# Shaping a nanobody against the phosphocarrier protein HPr

Target, HPr from Micrococcales: MLERRVTVAIAEGLHARPAAMFAKLAGEQSAKVTIGKVGGEQVATDSILGVMTLGAGFGDVVLLQADDEGAAEALAVLAEYLATED

Starting nanobody (VHH), 124 residues: QVQLQESGGGLVQTGGSLRLSCKASGRTSRILRTAWSRQAPGKQREFVASIFWRAGVTYYSGSVKGRFTVSRDNAKETVYLQMNDLKPEDSAVYYCAAFTGRAPSLRLEDAHYWGRGTQVTVSS

Structure prediction before any mutation:
């Protein structure tokens, strides 16, 4: 199990357009990645509904997890998306 | 807000090598991903290679995989395309493009910023 903690730098948070783009990007990865708020439930990152329901806002810390082949790259790409100011 | 400048193009013989550079300036903290594309006369622009700005994860088109390597130097805010074993069909204007987090997709048509291009010509 690989994991990564990321502070959300997206000004509007992981809602609407950012959530849809994040889920699309997650679906293009070879590894399955889950995301959750610290202390919260992990949800699939390639589920638009799951990501939108997570409600991660600007400044929130989220935990990304994966353990499939390609996990390191998948975590790095998704973490970069969340951490890149828009 | 972001300016991109390609350099390193030129004339080279078949089997030769070139290294292209794409220098980024301006609000480079907003860059998510950069891509190289190319366009030959009378042909459509095609994806060549890309790299995530911070993650360093790379992708290549099938036509260049194994021959081209994209890389970055964060301190210089520059992305490179090392082109080895060049063929006449690699002749094109090569463009650098950048995507921000606001791009609706990572397809070339949705890139936010483009350079002016650099000519690569591979002779027989």

The site centers on a target helix that includes Glu73, Val77, Glu80 and Tyr81, followed by an acidic tail, Thr84 to Asp86. The nanobody's CDR2 lies along this helix, CDR1 meets the helix end and tail, and CDR3 reaches the tail and the target's Arg17 and Met21. Numbering is sequential along each chain rather than by an antibody scheme.

All structures and binding effects here are computed, not measured. Each design is compared with the parent, the best design up to that point, and every swap is in the binder.

## The three loops at the helix end

Design 1, L32F/A103P, gives a large predicted loss. Phe32 rests against the target's Glu80 and Tyr81 as leucine did, while Pro103 grazes target Met21 but no longer Arg17. Nearby contacts rearrange: binder Phe52 trades target Glu80 for Leu25, and binder Arg54 drops its hydrogen bond to target Thr84. A bulkier ring or a stiffer CDR3 could be responsible.

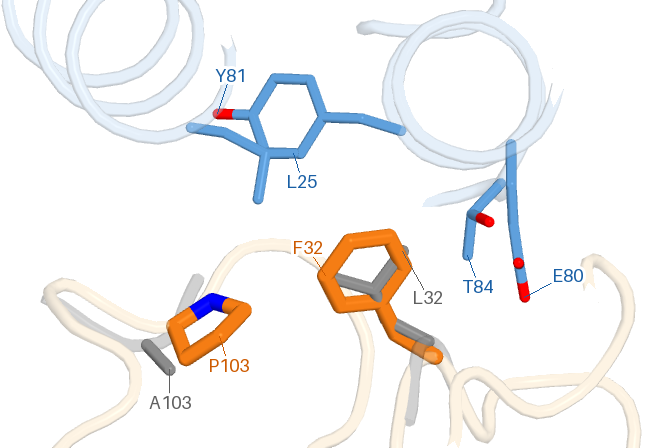
L32F/A103P with target Leu25, Glu80, Tyr81 and Thr84; old side chains are gray, new ones orange and target residues blue. Only one of the repeated predictions is pictured each time, with dashes for its possible hydrogen bonds; the text counts only contacts that most of the models share.

Design 2, R30G/R54S, is computed to be strongly unfavorable, and the complex cannot be placed reliably. In the parent, binder Arg30 hydrogen-bonds to the backbone of target Asp86, while binder Arg54 forms a salt bridge with target Glu80 and a hydrogen bond with Thr84. Removing both long, positive side chains probably weakens the hold on this acidic surface.

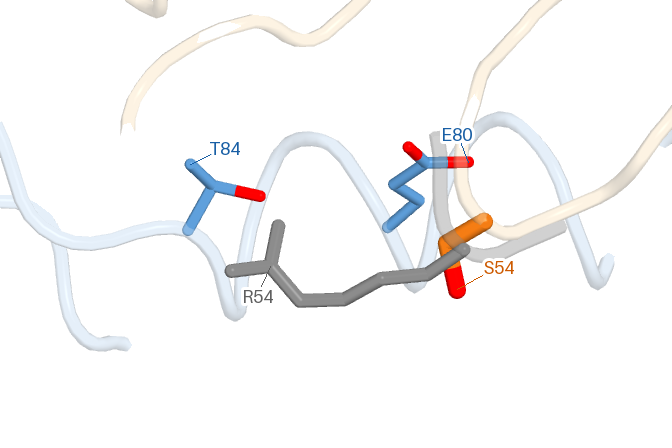
R54S with target Glu80 and Thr84.

Design 3, R102E, brings a predicted loss. Binder Arg102 lay against target Asp86 and bonded to its backbone. Glutamate puts a negative charge beside that aspartate, and the likely repulsion seems to outweigh a new backbone hydrogen bond to target Arg17. The bond from binder Arg54 to target Thr84 also disappears.

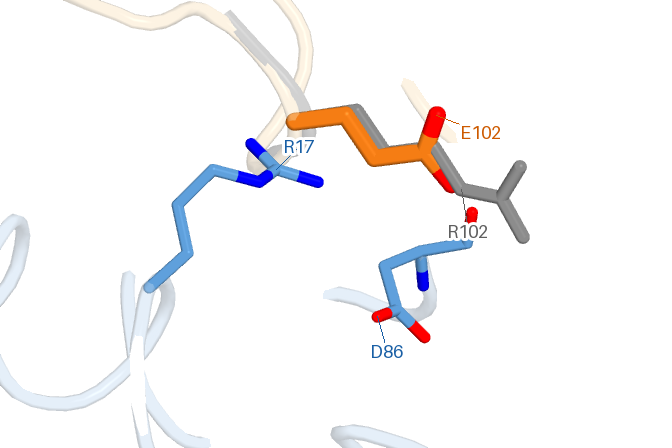
R102E with target Arg17 and Asp86.

For design 4, V57A/R102F, the predicted loss is large and the binding mode uncertain. Alanine shortens a side chain that covered target Glu73 and Val77, and phenylalanine cannot donate arginine's hydrogen bond to target Asp86. Either swap could account for the result.

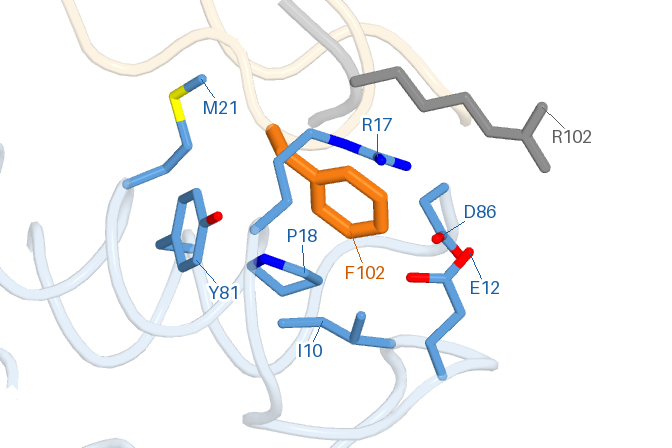
R102F with nearby target residues, including Ile10, Arg17, Met21, Tyr81 and Asp86.

## CDR1 and its neighbors near target Glu80 and Tyr81

Design 5, I31V/L32V/R54H, is computed to be highly unfavorable, with no dependable bound structure. Binder Ile31 only brushed the target, but Leu32 nestled against target Glu80 and Tyr81, and Arg54 paired with that glutamate. Valine has less reach than leucine, and histidine is shorter than arginine and mostly uncharged, so both packing and charge pairing may suffer.

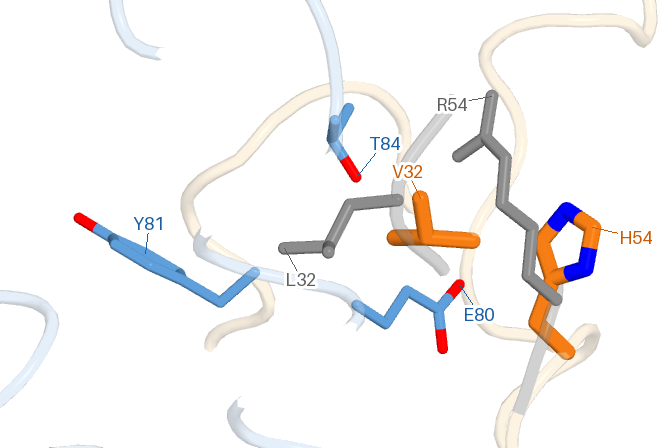
R54H and L32V with target Glu80, Tyr81 and Thr84.

Design 6 makes L32T alone, and a large predicted loss follows. The complex again fails to settle into a clear arrangement. Threonine is shorter, polar and branched close to the backbone, which probably suits the surface of target Glu80 and Tyr81 poorly. Since the hydrophobic phenylalanine and valine also appeared in losing designs, leucine's shape may matter as well as its greasiness.

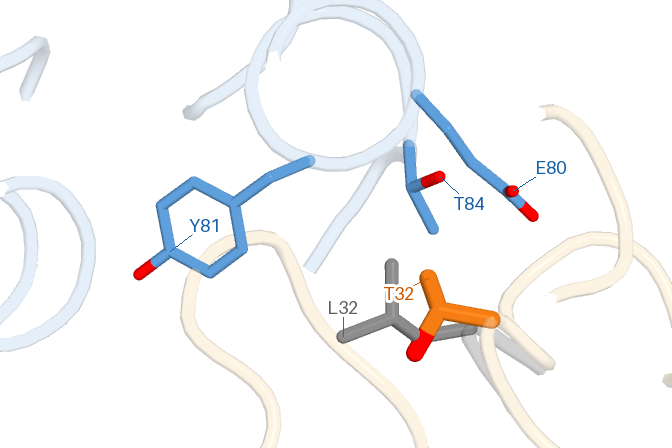
L32T, laid onto the parent's pose, with target Glu80, Tyr81 and Thr84.

Design 7, I31S, is computed to be unfavorable. Isoleucine made only glancing contact with target Glu80 and Thr84, and serine makes none that persists. So small a change in contacts explains little; isoleucine may help support the CDR1 loop.

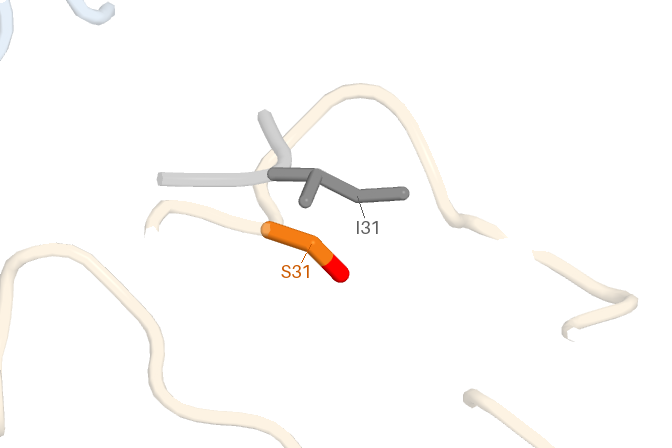
I31S, with no target residue close enough to be drawn.

With design 8, L32I/G101D, comes a large predicted loss and no trustworthy placement. Isoleucine keeps leucine's size but moves the branch, perhaps spoiling the fit against target Tyr81. Binder Gly101 made a backbone hydrogen bond to target Arg17, and aspartate there brings negative charge toward the acidic tail. The two effects cannot be separated.

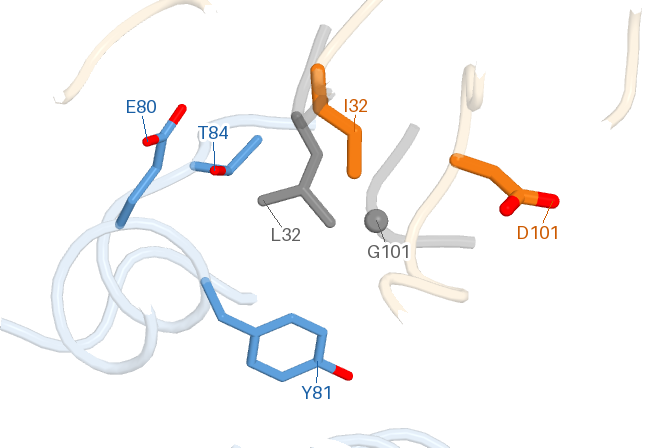
L32I/G101D with target Glu80, Tyr81 and Thr84.

## The acidic tail and the helix face

Design 9, G101I, yields a predicted gain and becomes the parent. Where glycine offered only its backbone to target Arg17, isoleucine fits among target Ile10, Tyr81, Thr84 and Asp86, and its backbone bonds to Tyr81. It plausibly fills a partly hydrophobic hollow that glycine left empty. Elsewhere, binder Arg27 gains a salt bridge with target Glu85 and binder Phe52 reaches target Leu25, while binder Leu106 leaves target Met21.

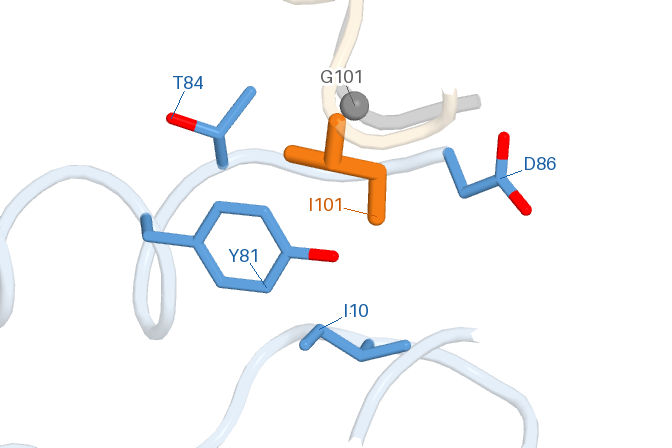
G101I with target Ile10, Tyr81, Thr84 and Asp86.

Design 10, R30N, produces a predicted loss. In the new parent, binder Arg30 forms a salt bridge with target Asp86, whereas the shorter, neutral asparagine only skims the tail. Binder Arg102 also loses its packing against that aspartate. A weaker grip on the tail is the likely cause.

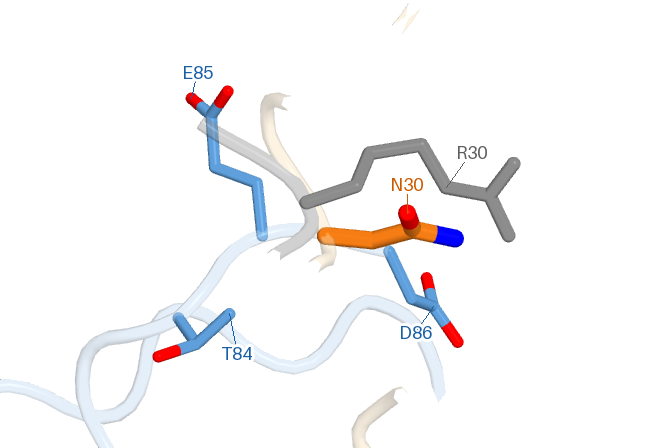
R30N with target Thr84, Glu85 and Asp86.

Design 11, W53K/V57H, is computed to be strongly unfavorable. Lys53 keeps the backbone hydrogen bond to target Glu80, and His57 still lies against target Glu73 and Val77. The links from binder Arg27 to target Glu85 and from binder Phe52 to target Leu25 vanish, but contacts hardly explain so large a drop. Replacing hydrophobic side chains with polar ones may unsettle CDR2.

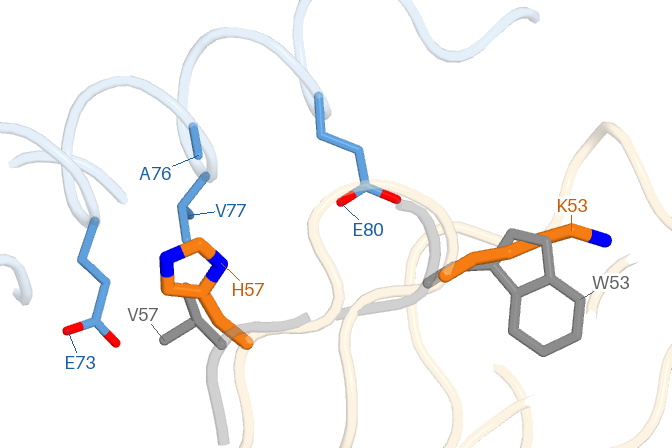
W53K/V57H with target Glu73, Ala76, Val77 and Glu80.

Design 12, R30N/T34V/A55Y, is computed to be favorable, and all three swaps carry forward. Binder Ala55 touched target Ala76 and Val77; tyrosine spreads across target Arg4, Ala76, Ala79 and Glu80, keeping the backbone bond to Glu80. Binder Leu32 and Arg54 now press against target Thr84, and Arg54 against Ala83 too, although the Arg27 and Phe52 contacts gained in design 9 are lost.

Asn30 again gives up the salt bridge, and position 34 stays clear of the target. Because R30N was unfavorable alone, the other swaps presumably compensate. The broad tyrosine ring is the most visible candidate, but it is not tested by itself.

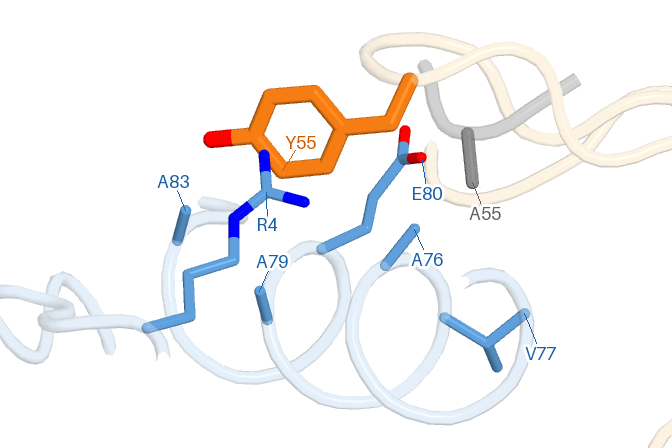
A55Y with target Arg4, Ala76, Val77, Ala79, Glu80 and Ala83.

Design 13, Y55H/I101L/S105A, shows a large predicted loss, leaving the bound arrangement unresolved. Binder Ser105 had only fleeting contact with target Met21 and Lys24, so the other swaps are likelier causes. Histidine offers a smaller ring to the target helix, and leucine may not match isoleucine's fit beside target Ile10 and Tyr81.

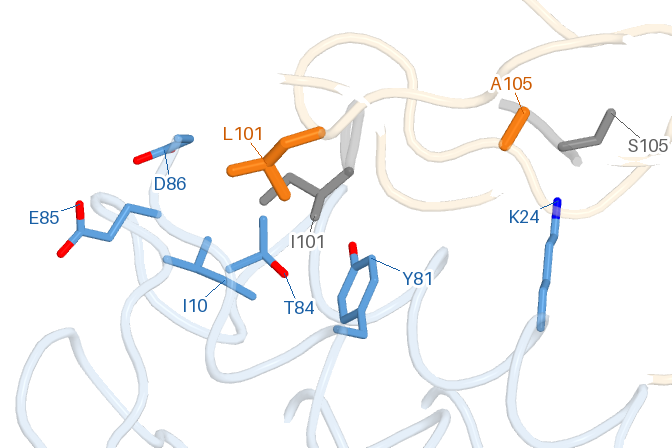
I101L and S105A with target Ile10, Lys24, Tyr81 and Thr84 to Asp86.

Design 14, N30F, leaves predicted binding essentially unchanged, and the parent stays. Asparagine skimmed the tail; phenylalanine leans on target Glu85, and binder Ser29 adds a backbone-to-backbone hydrogen bond with it. These contacts bring no clear benefit, perhaps because a ring gains little against an exposed, charged residue.

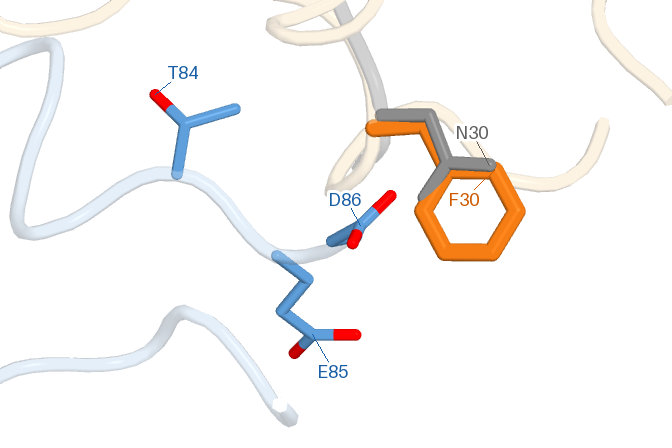
N30F with target Thr84, Glu85 and Asp86.

Design 15, Y55S/I101P, registers a large predicted loss. Ser55 adds a hydrogen bond to target Glu80 but retains packing only with Ala76. Pro101 keeps target Thr84 and Asp86 while losing Ile10 and Tyr81, including the backbone bond, which proline has no amide hydrogen to donate. The salt bridge from binder Arg54 to target Glu80 breaks too, and CDR1 loses contacts with the tail. One added polar bond apparently cannot repay all this.

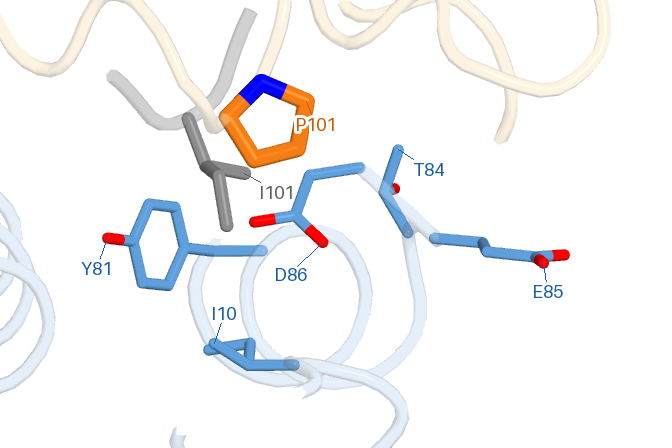
I101P with target Ile10, Tyr81, Thr84, Glu85 and Asp86.

## Positions in and around CDR1 and CDR3

Design 16, R33L/H112D, gives a predicted gain and is the new parent. Neither position holds a lasting contact with the target before or after, so the interface does not explain the result. An effect on loop shape or overall charge is possible, and neither swap can be credited alone.

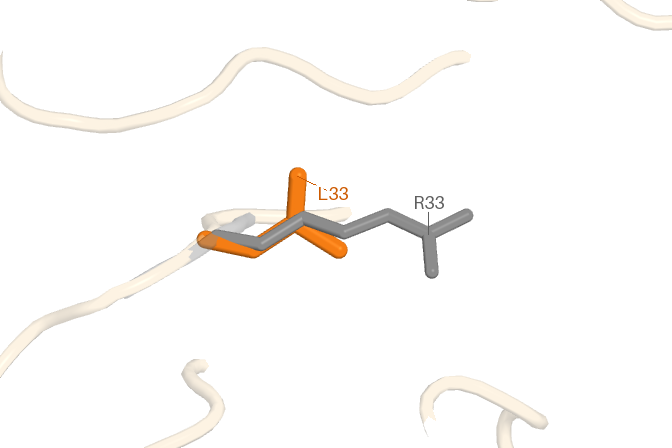
R33L, with no target residue near enough to be drawn.

Design 17, N30S/Y55A/I101R, is computed to be unfavorable. Ser30 skims the tail as asparagine did, and Ala55 gives up target Arg4 and Ala79 while regaining Val77. Arg101 still lies against target Ile10 and Tyr81, forms a salt bridge with Asp86, and bonds to Arg17 and the backbones of Tyr81 and Thr84. However, binder Leu32, Arg54 and Leu106 lose packing with target Thr84, Ala83 and Leu25, respectively. The added polar contacts seem not to offset the lost packing, though arginine itself may not be to blame.

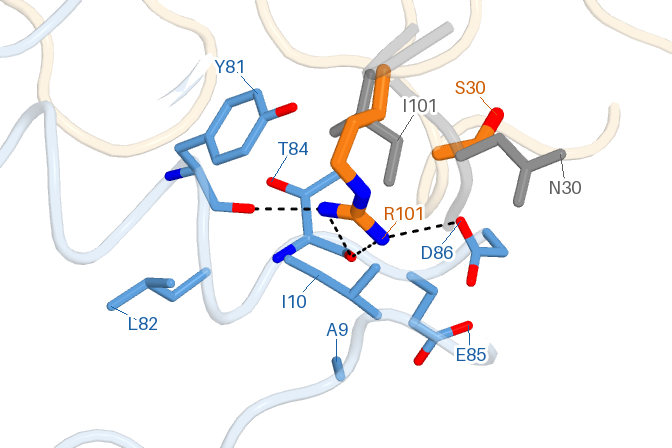
I101R and N30S with target residues including Ile10, Tyr81, Thr84, Glu85 and Asp86.

## The resulting complex

The best overall is design 16, which carries R30N/R33L/T34V/A55Y/G101I/H112D. It shows a large predicted gain over the start, and its interface is modelled with confidence.

Final nanobody: QVQLQESGGGLVQTGGSLRLSCKASGRTSNILLVAWSRQAPGKQREFVASIFWRYGVTYYSGSVKGRFTVSRDNAKETVYLQMNDLKPEDSAVYYCAAFTIRAPSLRLEDADYWGRGTQVTVSS

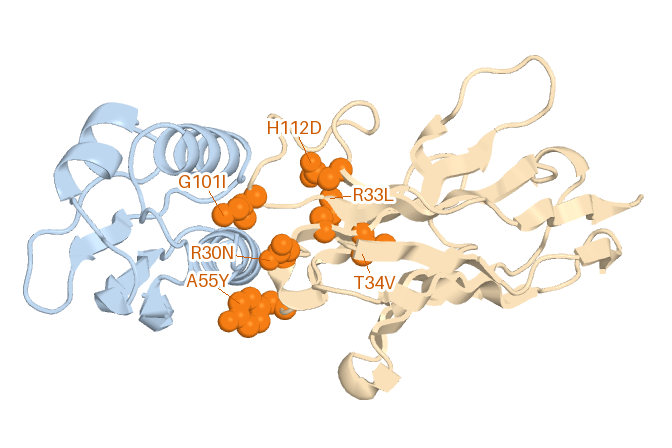
The whole final complex, with the target pale blue, the binder pale orange and side chains that differ from the start as orange spheres.

## What this target wants

The predictions favor close hydrophobic packing around the end of the target helix. The best-isolated evidence supports isoleucine at binder position 101, beside target Ile10 and Tyr81, and leucine at 32, against target Glu80, Tyr81 and Thr84. With less certainty, they favor a broad aromatic side chain such as tyrosine at 55, reaching target Arg4 and Ala79.

Target Glu80 is the polar hub, bonded by the backbone of binder residues 53 to 55 and paired with binder Arg54. Binder Phe52 and Val57 cover target Val77, binder Leu106 meets target Met21 and Leu25, and binder Ser29 bonds to target Glu85. Near the acidic tail, arginine is preferred to glutamate at binder position 102 and, as a single swap, to asparagine at 30.

The predictions argue against negative charge next to target Asp86, small polar residues at binder positions 31 and 32, and trading broad packing for extra hydrogen bonds. They also favor keeping binder Leu33 and Asp112 together, for reasons the contacts do not reveal.